Nanobody against a RelE/ParE family toxin: interface substitutions worked through one variant at a time

The target is a type II toxin-antitoxin system RelE/ParE family toxin from Sporolactobacillus.

Target sequence: MIISISPMAQVDLKEIKKYIESELENSEAAINTITKITKSIHRLSEFPDSGALLSSKASIQIDCRFLIVGSYFVFYRHERDHIYVLRVLYGRRDYMKILFGDSHNNS
Starting nanobody, numbered sequentially along the chain: QVQLAESGGGLVQPGGSLRLSCSASGGSFNFNFMGWYRQAPGKQRELVASIFSLVVEVTNYADSVKGRFTISRDNVEKRVYLEMNNLKPEDTAVYYCNAQENVRQYWGQGTQVTVSS

Predicted structure:
């Protein structure tokens, strides 16, 4: 499987590192968290369907999945031979809005 | 336009070593994700090693190559390397360099690695 990391997921990872460093004042914990998340993303190349389906919503594509890595959710889509990592978000709050909600397209 | 080119493939005996090199040209070397993929006959292309170069560099490996393969990058020479040690017949594949910039992916044409007893 080919791994594609969206620009927004890349920003999400940077913000996660910054947050942990600021909140915990511990750069080692921040690096360890990013390492665990990126390891889980890499493993999707071998195990593309290991994430749970983000289903049951009429407006959602049924092929949207997520992994749980500690307190973080890795949202991705599996399409043929590609894995598209969409977002990496803390907890479960508002992820439906963030992923699909207000149709705010950055142009 | 960014272009990637692999080199360093070849025929090697089991237990041998190879160093693959991937050169980037035609753009800046500002990739947040770079990786080596391989494709054996009749199999899907699989990611064997990756570098995430965001705030820090993080490397990851497929379980089948962990401890034997090492990925690295050289920002001055604009190259990505794959050091392959203790090669096994199951490592026989075409190896592809990959780099990602925003939503664009770039691929080399591949280099053949053959591990034959």
């Amino acid at each position: 499987m080919i791994i594609s990391i969206s620009p927004m997921a890349q920003v999400d990872l940077k913000e996660i590192k910054k947050y942990i460093e600021s909140e915990l004042e511990n750069s080692e914990a921040a690096i360890n968290t990013i390492t665990k998340i990126t390891k889980s993303i890499h493993r999707l190349s071998e195990f593309p369907d290991s994430g749970a389906l983000l289903s049951s919503k009429a407006s959602i594509q049924i092929d949207c999945r997520f992994l749980i890595v500690g307190s973080y959710f890795v949202f991705y889509r599996h399409e043929r031979d590609h894995i598209y990592v969409l977002r990496v978000l803390y907890g479960r709050r508002d992820y439906m809005k963030i992923l699909f909600g207000d149709s705010h397209n950055n142009s | 336009q960014v272009q990637l080119a692999e080199s360093g493939g070849g025929l090697v005996q089991p237990g041998g070593s190879l160093r693959l090199s991937c050169s980037a040209s035609g753009g800046s070397f500002n990739f947040n994700f770079m990786g080596w993929y391989r494709q054996a006959p009749g199999k899907q292309r699989e990611l064997v090693a990756s570098i995430f170069s965001l705030v820090v560099e993080v490397t990851n490996y497929a379980d089948s190559v962990k401890g034997r393969f090492t990925i690295s990058r050289d920002n001055v020479e604009k190259r990505v390397y794959l050091e392959m040690n203790n090669l096994k017949p199951e490592d026989t594949a075409v190896y592809y360099c990959n780099a990602q910039e925003n939503v664009r992916q770039y691929w080399g044409q591949g280099t053949q690695v053959t591990v034959s007893s």

Everything below, structures and outcomes alike, is computed by a structural model rather than measured, so treat the effects as likely but unverified.

1. The first variant carries F33R + V55Y + V103A, and it ranks far worse than the parent, here the starting design, which stays in place. In the parent, V55 in CDR2 lies against the toxin's K14 and K17, and V103 in CDR3 against its P7, while F33 in CDR1 has no steady partner. The model finds no reliable placement for the variant. One likely contributor is that A103 offers P7 less nonpolar surface, but the three substitutions can't be separated.

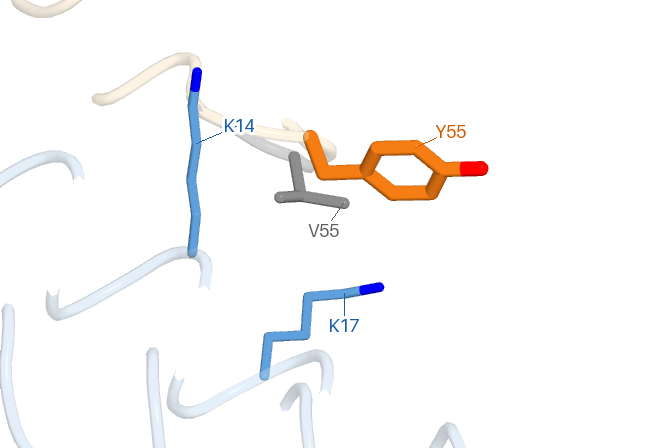
Close-up of V55Y laid onto the earlier design's pose, with the old side chain gray, the new one orange and the toxin's K14 and K17 blue. In every panel, a dashed line is a polar contact in that particular model; a bond that most other predictions lack is treated as absent in the text.

2. Next is N102D alone, in CDR3. Computed binding goes up, and this variant becomes the parent. N102 only grazes the toxin's I5, P7 and Q10, whereas D102 makes an H-bond to Q10 through its own backbone. Because the backbone makes that bond, the acid group isn't its direct source; the substitution probably helps by settling the loop slightly differently.

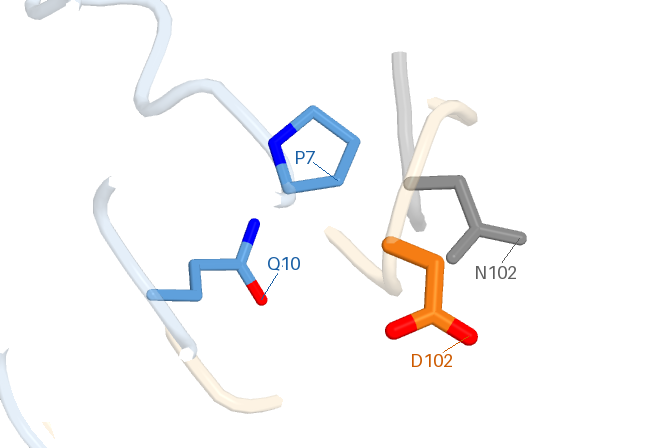
Close-up of N102D, with the toxin's P7 and Q10.

3. F52Y + L54V + Q100E + D102Q is predicted to weaken binding greatly, so the parent stays. The parent's F52 rests on the toxin's I5, T38 and I41, L54 covers L13 and K14, the Q100 side chain H-bonds to the backbone of I3 and I5, and D102 holds Q10 through its backbone. None of this survives with any confidence. V54 is smaller than leucine and probably covers less of L13, though any of the four could be responsible.

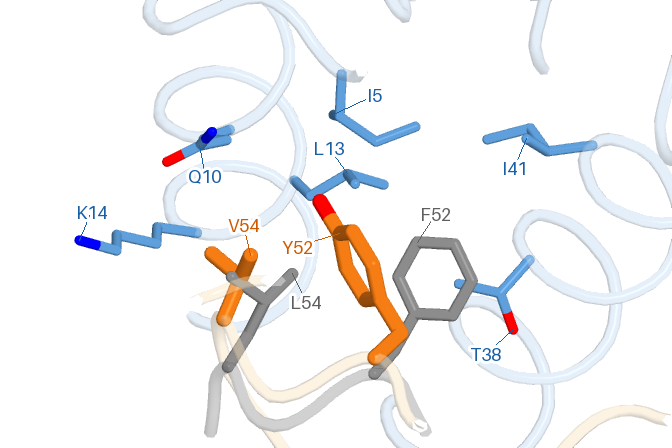
Close-up of F52Y and L54V, with the toxin's I5, Q10, L13, K14, T38 and I41.

4. With T59V + D102Y + V103E, predicted binding is essentially unchanged, and the parent is kept. Residue 59, in CDR2, has no steady contact before or after. Y102 gives up the backbone H-bond to the toxin's Q10 but gains contact with P7, and E103 still lies against P7 as V103 did. The likely reading is that the loss and the gain at 102 roughly cancel.

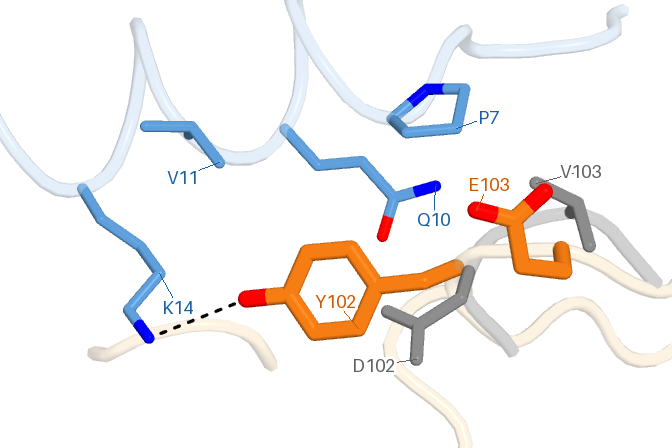
Close-up of D102Y and V103E, with the toxin's P7, Q10, V11 and K14.

5. F52I + V56F + V58L + Q105Y comes out far behind in the prediction, and the parent stands. F52 covers the toxin's I5, T38 and I41; V56 touches K17 and I34; V58 sits on T35; and the Q105 side chain H-bonds to S4. The variant has no dependable pose. I52 lacks the aromatic ring and is smaller, which may leave I5 and I41 less well covered, but the blame can't be assigned to one substitution.

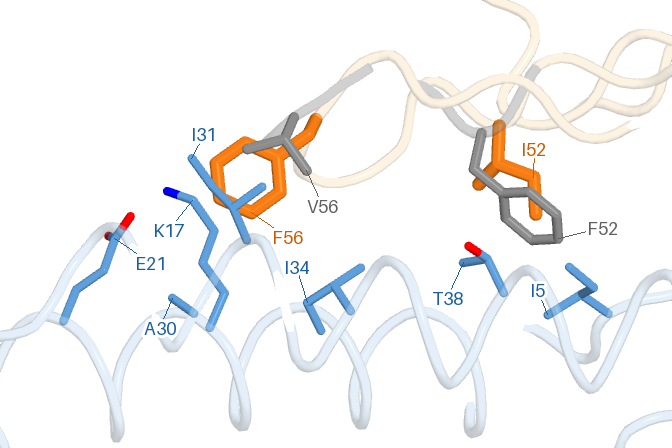
Close-up of V56F and F52I, with the toxin's I5, K17, E21, A30, I31, I34 and T38.

6. S50T is a single substitution in CDR2, and it ranks worse than the parent, which is retained. S50 H-bonds to the toxin's H42; T50 has only a faint contact there, even though it also carries a hydroxyl. F33 picks up a contact with I5, but that doesn't make up the difference. The extra methyl group probably disturbs a snug fit.

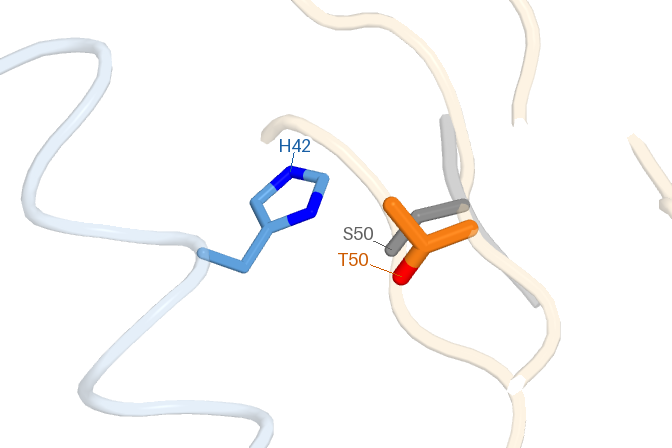
Close-up of S50T, with the toxin's H42.

7. N32S + S50N + V58M + Q105N sends computed binding down sharply, leaving the parent in place. N32 in CDR1 both H-bonds to the toxin's Q10 and lies against it, S50 bonds to H42, V58 touches T35, and Q105 bonds to S4. All four contacts are lost from view, as the model can't place the variant. N50 is bulkier than serine, a plausible problem beside H42, but the other three changes could matter as much.

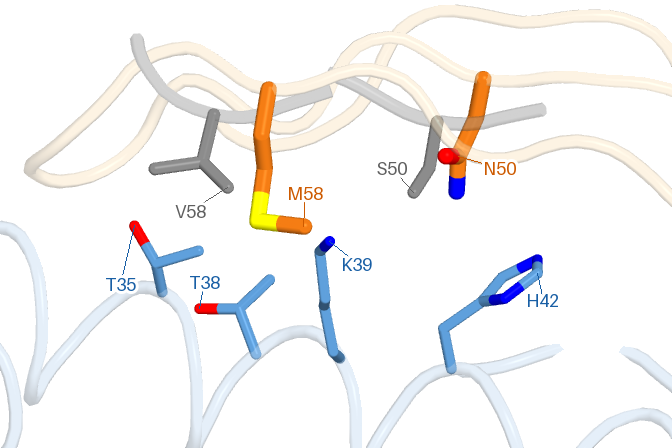
Close-up of V58M and S50N, with the toxin's T35, T38, K39 and H42.

8. V55K + V58Q + Q100Y ranks far worse, and the parent is unchanged. V55 rests on K14 and K17 of the toxin, V58 on T35, and the Q100 side chain H-bonds to the backbone of I3 and I5. No trustworthy pose emerges for the variant. K55 would bring a positive charge towards two lysines, so repulsion is a reasonable suspicion, though not one this variant isolates.

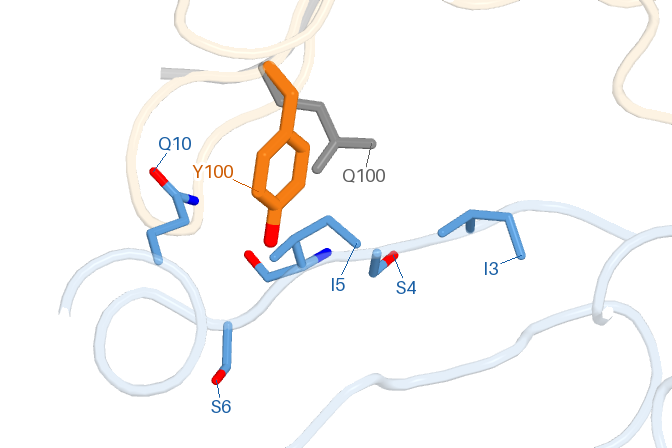
Close-up of Q100Y laid onto the earlier design's pose, with the toxin's I3, S4, I5, S6 and Q10.

9. V55T + V56D + V58G, all in CDR2, comes out about level with the parent, which is kept. T55 shifts from the toxin's K14 and K17 to I34, while D56 and G58 have no steady contact where the valines touched K17, I34 and T35. The N60 side chain gains an H-bond to the backbone of K39. That may offset part of the loss, but the contacts don't fully explain the tie.

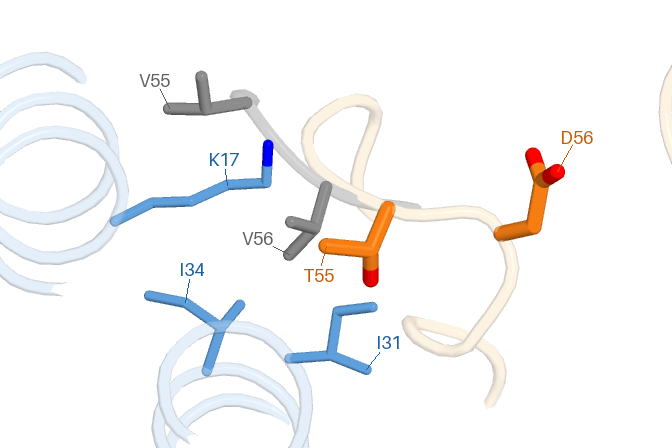
Close-up of V55T and V56D, the old binder laid onto the new pose, with the toxin's K17, I31 and I34.

10. N32F + V55D + V56Y + D102L is predicted to strengthen binding by a large margin, and it becomes the new parent. F32 reaches the toxin's I5, Q10, L13 and K14, where N32 engaged only Q10. D55 forms a salt bridge with K17, Y56 still touches K17, and L102 adds contact with P7 while keeping the backbone H-bond to Q10. F33 now meets I5 as well. The wider aromatic surface at 32 likely contributes, but the credit belongs to the set.

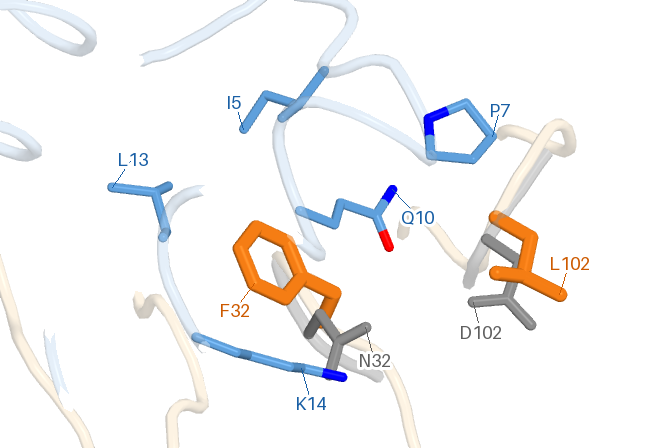
Close-up of N32F and D102L, with the toxin's I5, P7, Q10, L13 and K14.

11. F32W + F52E + V58D ranks far worse than this new parent, which stays. F32 spans I5, Q10, L13 and K14 on the toxin, F52 covers I5, T38 and I41, and V58 sits on T35. The variant's pose can't be trusted. E52 would place a charge beside nonpolar I5 and I41, a probable cost, while the effect of W32 remains unresolved.

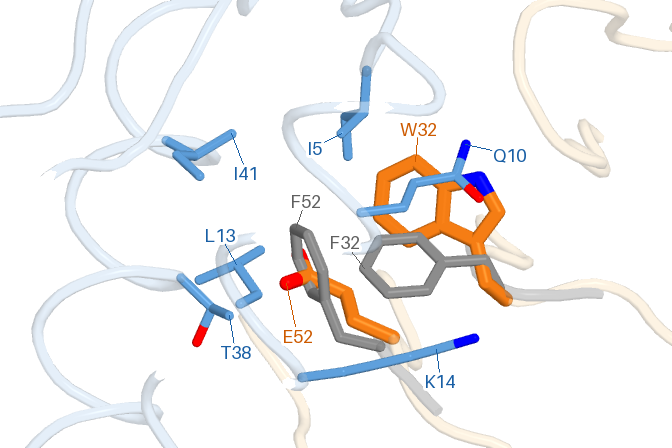
Close-up of F32W and F52E laid onto the earlier design's pose, with the toxin's I5, Q10, L13, K14, T38 and I41.

12. F33Y, on its own, greatly reduces predicted binding, and the parent holds. F33 in CDR1 rests on the toxin's I5; with Y33 the model loses its confident placement. The only chemical difference is one hydroxyl, so a polar group next to nonpolar I5 is the likely trouble, although such a large drop is more than this single contact explains.

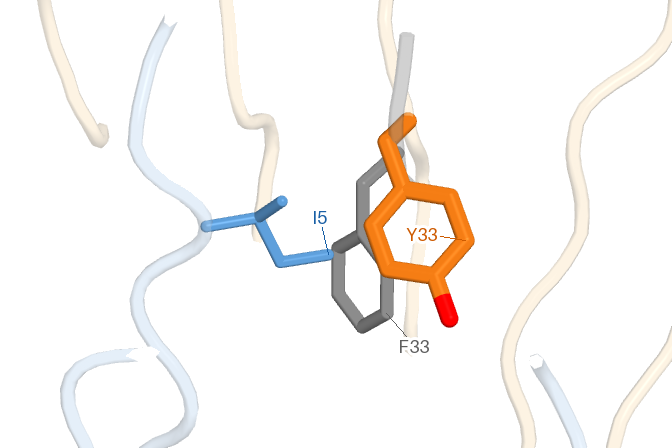
Close-up of F33Y laid onto the earlier design's pose, with the toxin's I5.

13. S50Y + F52V + D55Y + V103L falls far behind in the prediction, with the parent carried on. S50 bonds to the toxin's H42, F52 covers I5, T38 and I41, D55 pairs with K17, and V103 touches P7. No firm pose replaces them. Y55 has no negative charge to offer K17, which probably hurts, but the other changes are entangled with it.

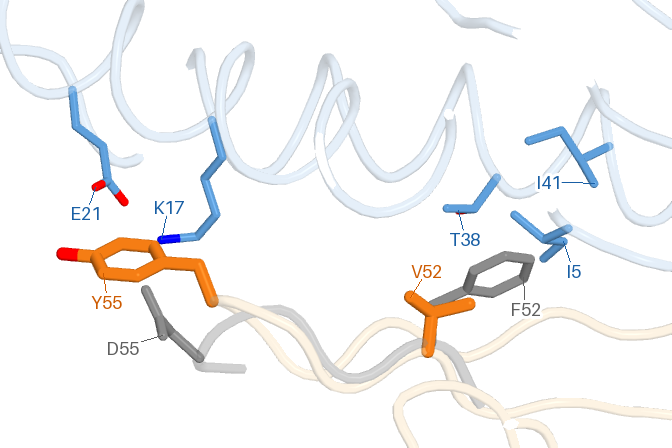
Close-up of D55Y and F52V laid onto the earlier design's pose, with the toxin's I5, K17, E21, T38 and I41.

14. F32Y + D55V + L102N + Q105E ranks worse, and the parent remains. Here the pose is readable. Y32 keeps I5 and Q10 of the toxin and H-bonds to the backbone of I5, but loses L13 and K14. V55 touches K14, K17 and I34 without a salt bridge, N102 keeps only the backbone H-bond to Q10, and E105 loses the H-bonds to I3 and S4. Y56 gains an H-bond to E21. The lost charge pairing at 55 is one likely factor among several.

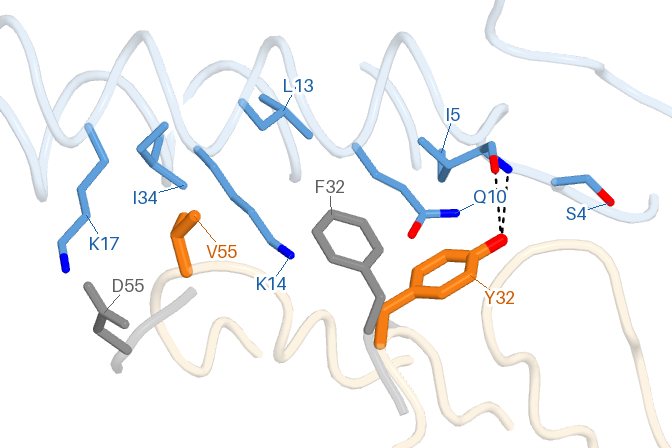
Close-up of F32Y and D55V, with the toxin's S4, I5, Q10, L13, K14, K17 and I34.

15. S50W, a single substitution, is predicted to weaken binding greatly, so the parent stays. The small S50 H-bonds to the toxin's H42, and W50 leaves the model without a confident pose. The likely cause is size: a large aromatic ring system takes the place of a very small side chain.

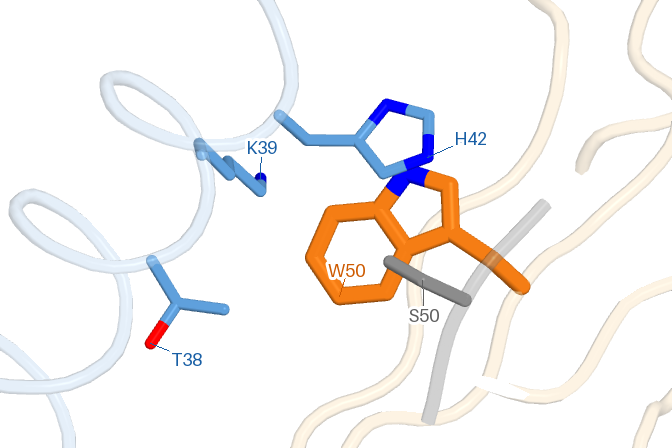
Close-up of S50W, with the toxin's T38, K39 and H42.

16. S50Y + L54F + Q100R + L102D sends computed binding far down, and the parent is kept. S50 bonds to H42 of the toxin, L54 covers L13, K14 and I34, the Q100 side chain bonds to the backbone of I3 and I5, and L102 touches P7. The variant can't be placed reliably. Y50 is again much larger than serine, a probable handicap, but the set doesn't single it out.

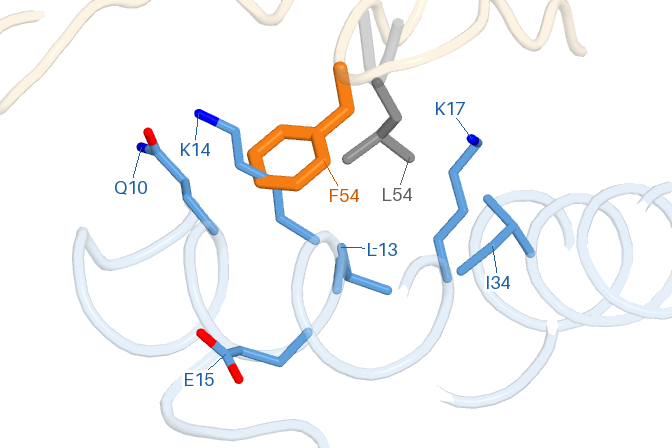
Close-up of L54F laid onto the earlier design's pose, with the toxin's Q10, L13, K14, E15, K17 and I34.

17. Y56E + V58Y + L102D ranks better than the parent and replaces it. Y58 extends from T35 to the toxin's I31, I34 and T38. E56 forms a salt bridge with K17 and touches I31, though it also sits near the like-charged E21. D102 gives up P7 but keeps the backbone H-bond to Q10. The larger aromatic surface at 58 probably helps, though the three changes are not separated.

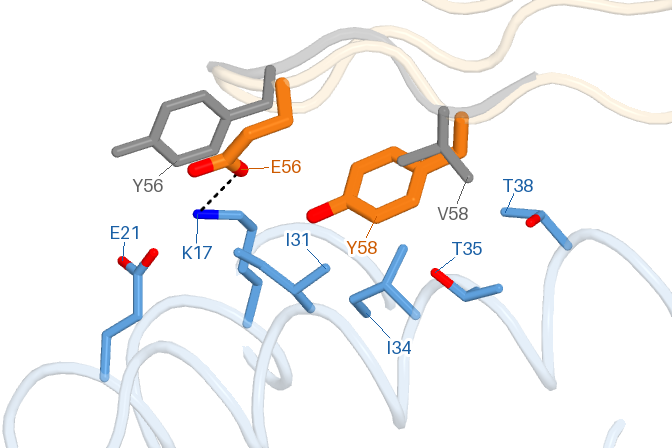
Close-up of V58Y and Y56E, with the toxin's K17, E21, I31, I34, T35 and T38.

That last variant is the best design overall, and it ranks far better than the starting nanobody in the prediction.

Final nanobody: QVQLAESGGGLVQPGGSLRLSCSASGGSFNFFFMGWYRQAPGKQRELVASIFSLDEEYTNYADSVKGRFTISRDNVEKRVYLEMNNLKPEDTAVYYCNAQEDVRQYWGQGTQVTVSS

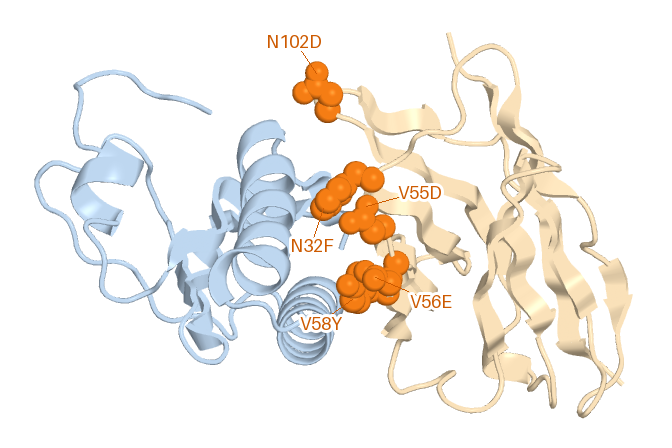
The whole final complex, with the target pale blue, the binder pale orange and the side chains that differ from the start shown as orange spheres.

What the predictions favor against this toxin is a mostly nonpolar center with acids near K17. F32, F33 and F52 meet I5, and F32 and L54 reach L13. F33 should stay phenylalanine, since the hydroxyl alone is costly; keeping F52 and L54 is sensible but less certain, as their replacements were only tried in groups. Y58 suits the patch of I31, I34, T35 and T38. At 55 and 56, acids can pair with K17, while lysine at 55 is best avoided; E21 nearby is a reason not to pile on more negative charge. Position 50 wants serine: threonine and tryptophan each lose ground alone. Keep Q100 and Q105 for their side-chain H-bonds to the I3 to I5 strand, with the caveat that their replacements never came alone. Position 102 is more tolerant, and aspartate is the one choice there supported by a single substitution.